The target was a DUF4406 domain-containing protein from Bacillota.

Target sequence: MRIYISGAITGTNDYMQRFLKAEETLKNDYSVVNPAVVCSMLPINFTHSEYMDVCLVLLEKCDSIYMLKGWETSKGANIELTYAKNRKMNILYEENEDER

Starting nanobody, numbered sequentially: QVQLAESGGGLVQAGGSLRLSCAASGRTESIGLMGWFRQAPGKERDFVAGIVWSSGNTYYADSVKGRFTITRDNYKNTLYLQMDSLKPEDTAVYYCKGYYRESSSLFPESVWGQGTLVTVSS

Predicted complex (target, then binder):
């Protein structure tokens, strides 16, 4: 199973920490595609749209998506979720400890 | 292949400082993102700090921001973590992690070092 991590990046100070933590948790059960890592290795002169194009290609190669807490406020994460729903992918959500 | 070797761990008093090193060897030209993680007993391995090798852009966990500094030496292919104002809750095994990507691959691969123990006594 190959899983894509989706969540808010723009306007957050802790996104890399959150994406890397999620990757370590998911690696126990999945082959993880972490777009925060991939995008950090792309040329810094990419536009937001070009970063999104890369991310959608990565998502296309996955069978599952993992939605980080706070995804609701992210335009990019909502686009990715809509794509995943249209492709009938497995959709997982990061759980709050209070809602287990 | 890329190999990582950490060093610099030890016992230090609270408020003290320690510098960790992570030497990279092998196909180091393919390294893109490197970072430090730590694992306290009974806990999951947590992110500490990261650096993009080409740009030098850095990332820090909130718990270490302002106390820890991640740096790199491109000539020696070595990653450093300067840890200042150490607290007992910083006690953990510290791991170096590297992400690398071969030019023909779509997805990065990763590698861990063996870990180095840091103990902060009160």
């Amino acid at each position: 199973m190959r899983i894509y991590i989706s969540g808010a990046i723009t306007g957050t100070n802790d996104y890399m920490q959150r994406f890397l933590k999620a990757e370590e948790t998911l690696k126990n059960d999945y082959s993880v595609v972490n777009p925060a890592v991939v995008c950090s290795m792309l040329p810094i002169n990419f536009t937001h749209s070009e970063y999104m194009d890369v991310c959608l290609v990565l998502l296309e190669k996955c069978d599952s998506i993992y939605m980080l807490k706070g995804w609701e406020t992210s335009k990019g994460a909502n686009i990715e979720l809509t794509y995943a729903k249209n492709r009938k992918m497995n959709i997982l959500y990061e759980e709050n400890e209070d809602e287990r | 292949q890329v190999q990582l070797a950490e060093s610099g761990g030890g016992l230090v008093q609270a408020g003290g400082s320690l510098r960790l090193s992570c030497a990279a060897s092998g196909r180091t030209e393919s390294i893109g993102l490197m970072g430090w993680f730590r694992q306290a007993p009974g806990k999951e391995r947590d992110f500490v700090a990261g650096i993009v090798w080409s740009s030098g852009n850095t990332y820090y966990a909130d718990s270490v921001k302002g106390r820890f500094t991640i740096t790199r030496d491109n000539y020696k292919n070595t990653l450093y973590l300067q840890m200042d104002s150490l607290k007992p809750e910083d006690t953990a095994v510290y791991y170096c992690k590297g992400y690398y990507r071969e030019s023909s691959s779509l997805f990065p691969e990763s590698v861990w070092g063996q870990g180095t123990l840091v103990t902060v006594s009160s």

All structures and outcomes here were computed, and none was tested by experiment.

The first design combined Y99F and L106N in the nanobody's CDR3. Tyr99 had packed against target Leu20, Glu23 and Val37 and hydrogen-bonded to Glu23, while Leu106 had rested on target Leu58 and Lys61. As a result of the pair, much predicted affinity was lost, and the starting sequence was kept. No reliable binding mode emerged. Phenylalanine lacks the hydrogen-bonding hydroxyl and asparagine is a poor partner for leucine, so either could have been responsible.

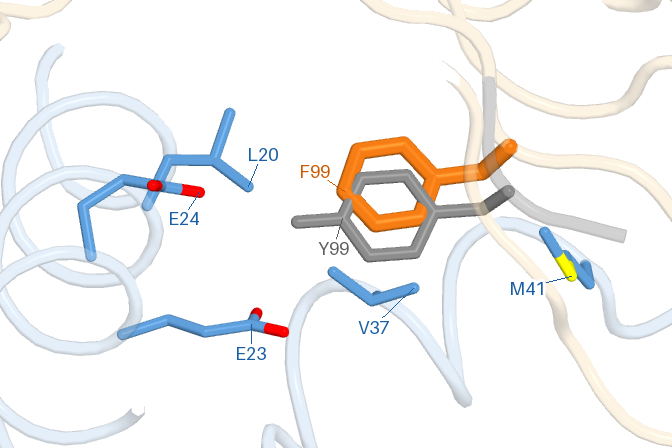
Y99F near target Leu20, Glu23, Glu24, Val37 and Met41, with the old side chain gray, the new one orange and target residues blue. Dashes in these pictures mark polar contacts in a single prediction; the text follows the consensus of the predictions, so the two can differ.

V52A and N57T altered CDR2, where Val52 had grazed target Ser40 and Asn57 had made no lasting contact. In silico, they raised affinity, and this became the best design so far. Ala52 still only brushed Ser40, and Thr57 found no steady partner. Elsewhere, binder Tyr99 gained contact with target Met41, while binder Tyr59 lost a hydrogen bond to target Tyr15. These shifts did not clearly explain the improvement.

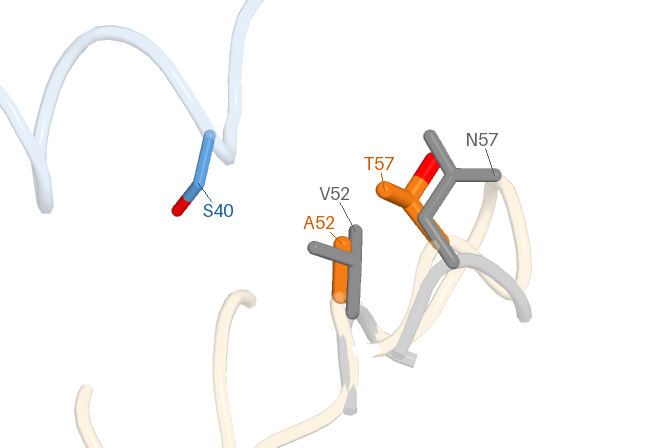
V52A and N57T with target Ser40.

G32R replaced a CDR1 glycine that had just reached target Met41, and Y99Q removed the ring lying on target Leu20, Glu23, Val37 and Met41. In predicted binding, the best design so far held a large advantage. The variant could not be placed with confidence. Glutamine can hydrogen-bond but offers little nonpolar surface, and arginine may have crowded the glycine's position.

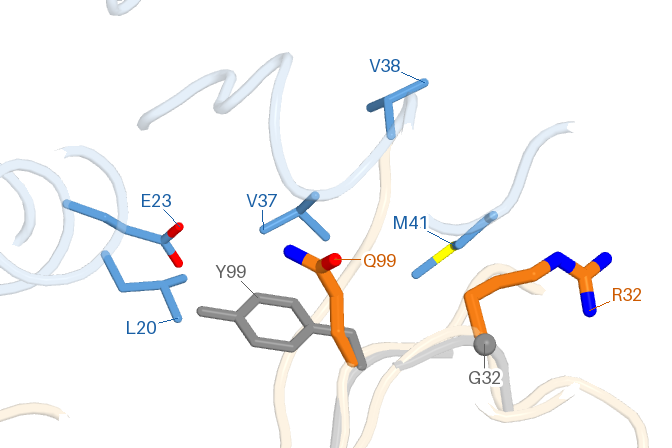
Y99Q and G32R, overlaid on the earlier pose, with target Leu20, Glu23, Val37, Val38 and Met41.

Y99Q was then paired with L33V in CDR1, where Leu33 had shared target Val37 with Tyr99. Computed affinity fell sharply as a result, and no dependable pose was found. Shrinking both side chains probably left the hydrophobic surface around Val37 poorly covered.

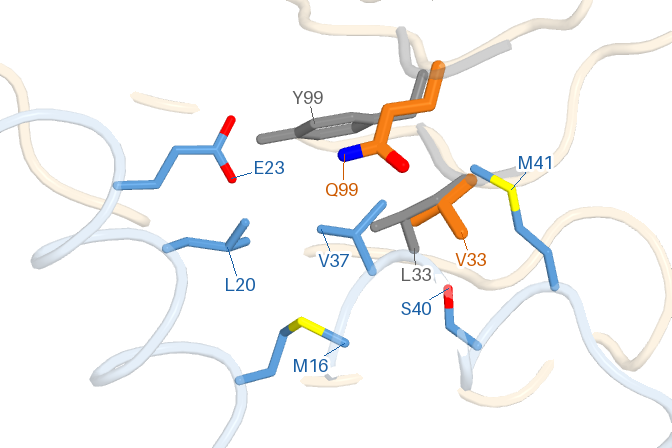
Y99Q and L33V, overlaid on the earlier pose, with target Met16, Leu20, Glu23, Val37, Ser40 and Met41.

Y59L changed a CDR2 tyrosine that had lain against target Tyr15 and Met16, and L106W enlarged the residue touching target Leu58. In silico, affinity dropped greatly. The complex was too uncertain to interpret, although the loss of one aromatic ring and the bulk of another were both plausible causes.

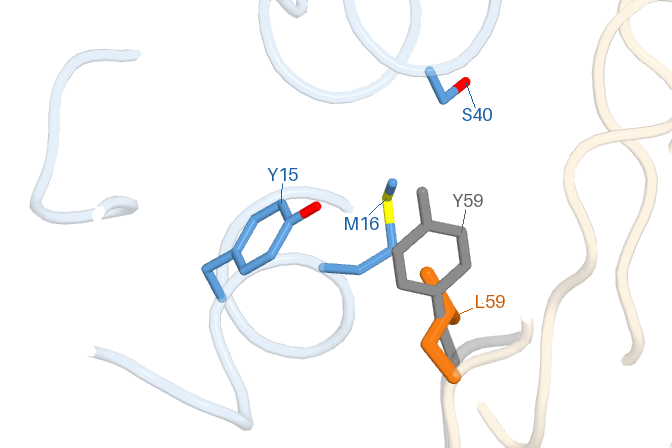
Y59L, overlaid on the earlier pose, with target Tyr15, Met16 and Ser40.

L33F and L106K replaced the leucines that had packed on target Val37 and Leu58, respectively. The modelled comparison favored the best design so far. Phe33 reached target Met16 and Leu20 instead of Val37, but Lys106 made no stable contact. A positive charge probably suited neither the nonpolar Leu58 nor the target's nearby Lys61.

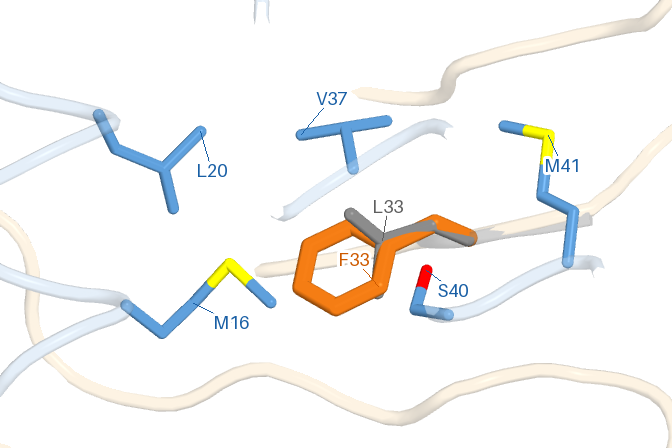
L33F with target Met16, Leu20, Val37, Ser40 and Met41.

L33F appeared again with S30R, also in CDR1. Leu33 had touched Val37, whereas Ser30 had no regular target partner. With these replacements, predicted affinity was gained, and both were carried forward. Phe33 now spanned target Met16, Leu20 and Val37, while Arg30 stayed out of steady contact. The ring's wider hydrophobic coverage was the likeliest explanation, though Arg30 may have contributed indirectly. This also pointed to Lys106 as the preceding design's liability.

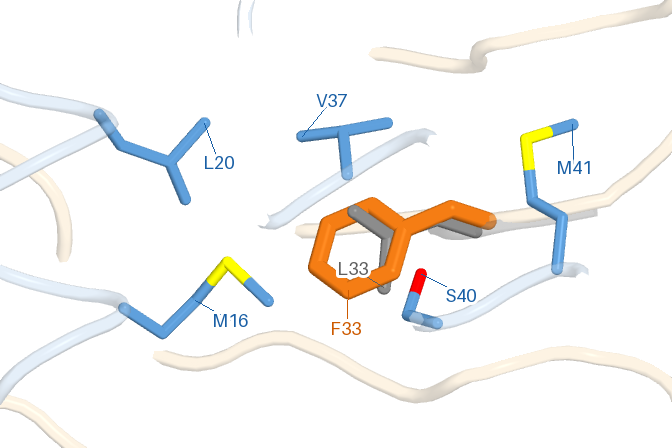
L33F among target Met16, Leu20, Val37, Ser40 and Met41.

F33Y and Y99R changed the two rings that shared target Leu20 and Val37. The calculation indicated much lower affinity and gave no trustworthy pose. Although arginine might have paired with target Glu23, both replacements brought more polarity to a largely hydrophobic patch, where burying it is costly.

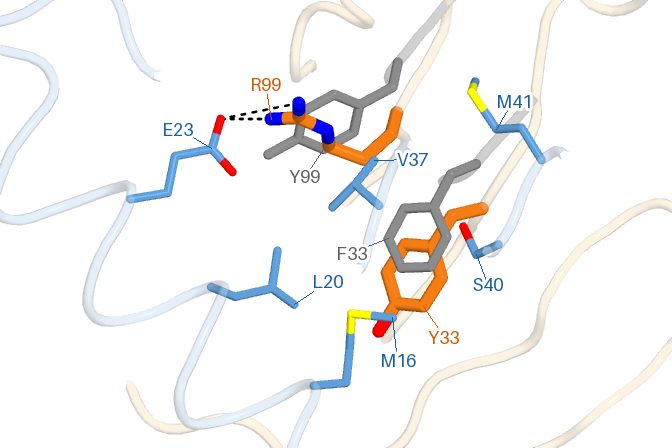
Y99R and F33Y with target Met16, Leu20, Glu23, Val37, Ser40 and Met41.

Y99N shortened the residue touching target Leu20, Glu23 and Val37, while R101K replaced a CDR3 arginine that had skimmed target Met41. Predicted binding strongly favored the best design so far. Asn99 retained only Val37, and binder Lys97 lost its salt bridge to target Glu24. Lys101 and Phe33 packed on Met41, but apparently could not make up for those losses.

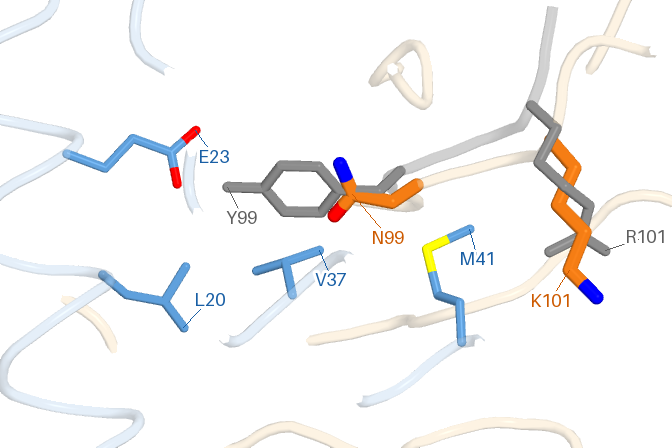
Y99N and R101K with target Leu20, Glu23, Val37 and Met41.

A52Y enlarged the alanine by then packed against target Ser40, and K97H replaced the CDR3 lysine that had formed salt bridges with target Glu23 and Glu24. The result was a large loss of predicted affinity, with no credible complex. Histidine is shorter than lysine and mostly neutral, and tyrosine may have been too big beside Ser40.

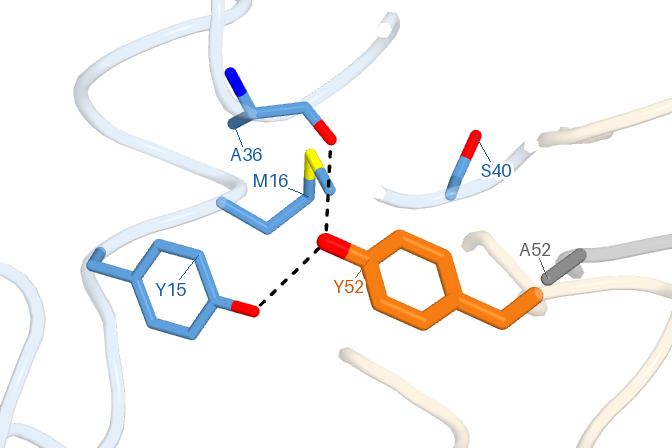
A52Y with target Tyr15, Met16, Ala36 and Ser40.

Y99N, again removing the ring from target Leu20, Glu23 and Val37, was combined with F107Y. In CDR3, Phe107 had nestled among target Arg2, Val33, Leu58 and Lys61. In silico, affinity was far lower. Tyr107 touched target Val33 and Val38 and hydrogen-bonded to the backbone of Asn34, giving up its other three partners. Asn99 again kept only Val37, and the Lys97 bridge to Glu24 again broke, suggesting that Tyr99 helped position its neighbor.

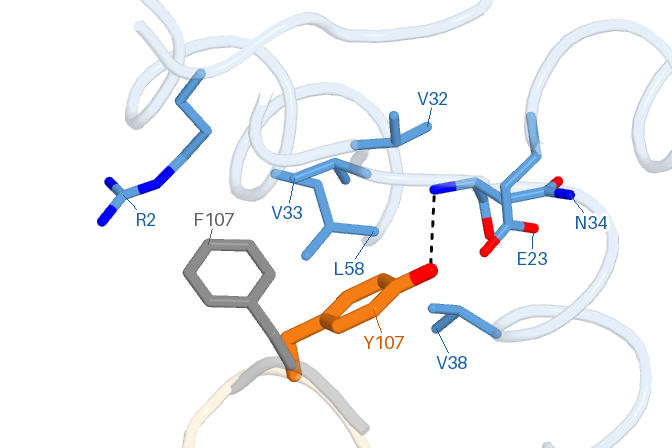
F107Y with target Arg2, Glu23, Val32, Val33, Asn34, Val38 and Leu58.

S103P and L106I both lay in CDR3. Ser103 had no persistent target contact, and Leu106 was then touching only target Lys61. The advantage in predicted binding went to the variant, which became the best design so far. Ile106 packed on both Leu58 and Lys61, and binder Arg101 settled against target Met41. Pro103 made no steady contact but may have stiffened the loop. The two contributions could not be separated.

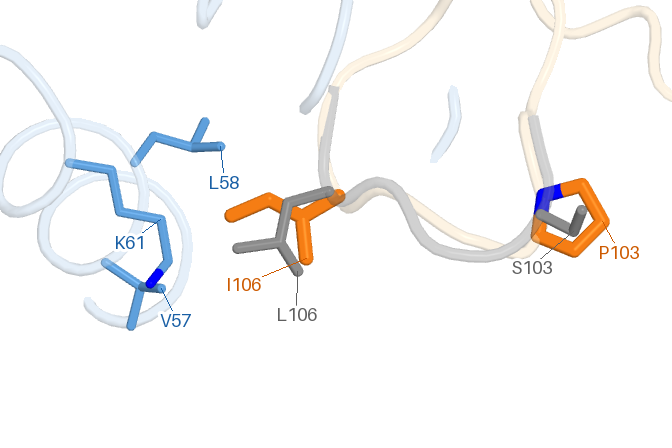
L106I and S103P with target Val57, Leu58 and Lys61.

A52Q and K97Q put glutamine in place of the alanine on target Ser40 and the lysine bridging target Glu23 and Glu24. Expected affinity declined steeply as a result, and the pose was unresolved. Neutralizing Lys97 would have eased repulsion from target Lys27, but the salt bridges probably mattered more. Added bulk at position 52 remained another suspect.

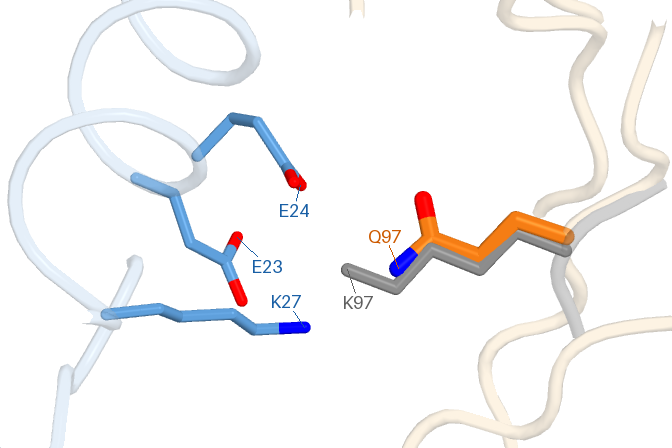
K97Q with target Glu23, Glu24 and Lys27.

A52R and K97S replaced the same two residues facing Ser40 and the glutamates. In silico, they lowered affinity greatly. Arg52 hydrogen-bonded to target Tyr51 and the backbone of Cys39, Ser40 and Leu42, and framework Arg45 and Asp46 formed salt bridges with target Glu24 and Lys21. However, Ser97 had no steady partner, Phe33 left Val37, and Tyr99 lost Leu20 and its hydrogen bond to Glu23. The new polar contacts seemed a poor exchange for the central ones.

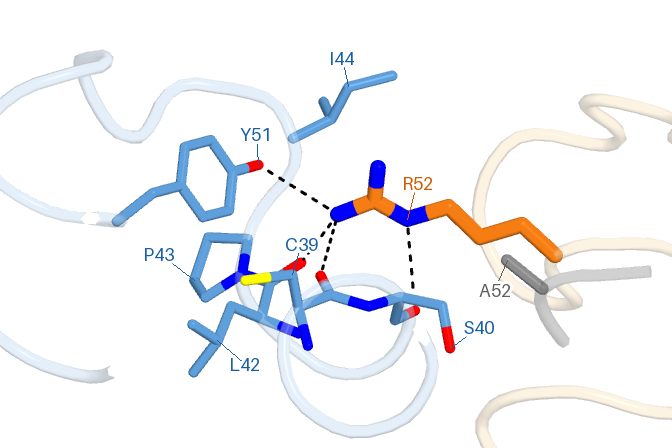
A52R with target Cys39, Ser40, Leu42, Pro43, Ile44 and Tyr51.

F33E replaced the ring covering target Met16, Leu20 and Val37, and T57V replaced a threonine at the edge of target Ile44. The best design so far led by a wide margin in computed binding. The variant had no convincing pose, most plausibly because a carboxylate is expensive to bury against nonpolar side chains.

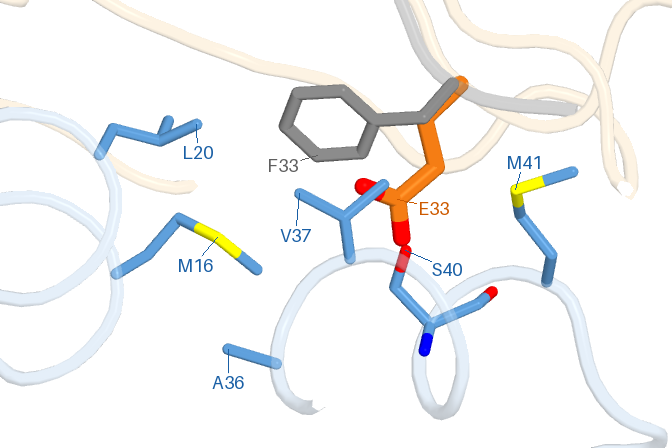
F33E, overlaid on the earlier pose, with target Met16, Leu20, Ala36, Val37, Ser40 and Met41.

G32D and P108T changed the glycine bordering target Met41 and the CDR3 proline packed on target Val38 and Met41. Together they cost much predicted affinity and left the binding mode uncertain. Both added polarity beside hydrophobic residues, and either might have disturbed its loop's shape.

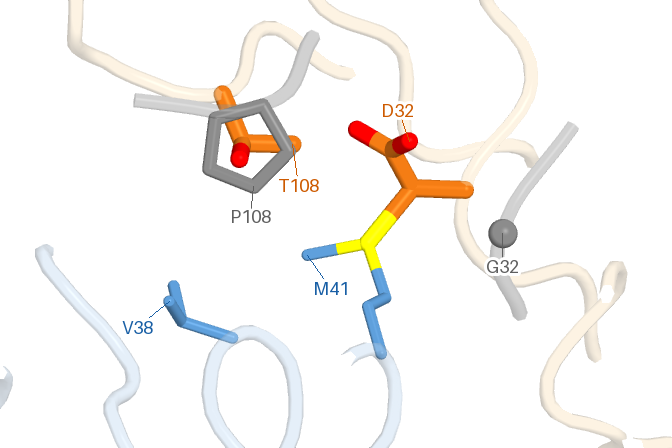
P108T and G32D with target Val38 and Met41.

A52I enlarged the residue on target Ser40, while T57N restored the original asparagine where threonine had grazed target Ile44. Modelled affinity was much lower. Ile52 still touched Ser40 and Asn57 had no steady contact, but Phe33 lost Val37 and framework Asp62 lost a backbone hydrogen bond with target Gln17. The larger side chain may have nudged the nanobody out of register.

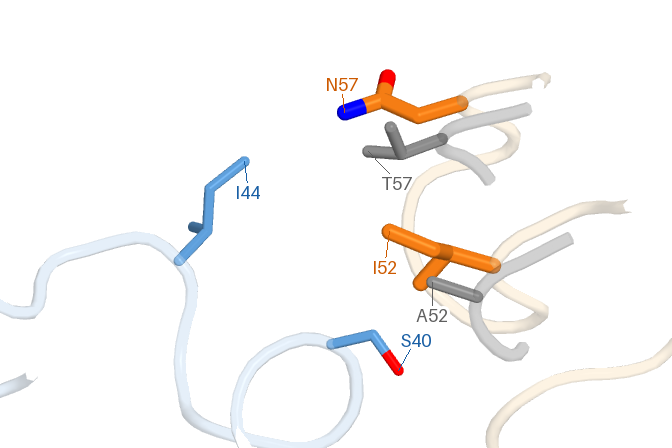
A52I and T57N with target Ser40 and Ile44.

F33A and P108V replaced the ring on target Met16, Leu20 and Val37 and the proline on target Val38 and Met41. In predicted binding, the best design so far was well ahead. Both new residues touched only Met41, while binder Tyr59 lost target Tyr15 and Tyr99 lost Leu20. Removing this much packing apparently loosened the surrounding interface too.

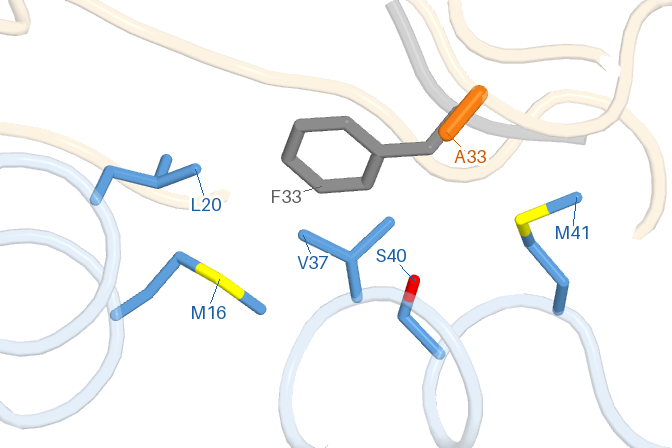
F33A with target Met16, Leu20, Val37, Ser40 and Met41.

The best design overall carried S30R, L33F, V52A, N57T, S103P and L106I. It was predicted to bind far better than the starting nanobody, with a confidently modelled interface.

Final sequence: QVQLAESGGGLVQAGGSLRLSCAASGRTERIGFMGWFRQAPGKERDFVAGIAWSSGTTYYADSVKGRFTITRDNYKNTLYLQMDSLKPEDTAVYYCKGYYREPSSIFPESVWGQGTLVTVSS

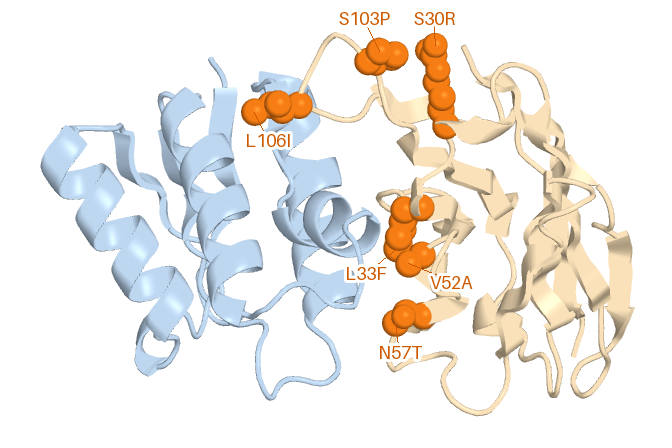
The final complex, with the target pale blue, the binder pale orange and side chains that differ from the start as orange spheres.

The predictions favored broad nonpolar coverage of target Met16, Leu20 and Val37 by binder Phe33 and Tyr99, supported by framework Phe37 and Phe47 on Leu20. At the acidic edge of this patch, they favored the Tyr99 hydroxyl on Glu23 and the positive charge of Lys97 between Glu23 and Glu24. Binder Tyr59 covered target Tyr15 and Met16, while Ile106, Phe107 and Pro108 supplied hydrophobic side chains for target Val33, Val38, Met41, Leu58 and the stem of Lys61. A small residue at binder position 52 suited target Ser40.

Since replacements always came in pairs, individual preferences remained inferences. The predictions argued against shrinking or adding polarity to the ring at binder position 33, replacing Tyr99 or Lys97, enlarging Gly32 or Ala52, and putting polar or very bulky residues at 106. New hydrogen bonds and salt bridges did not rescue designs that had given up the central contacts.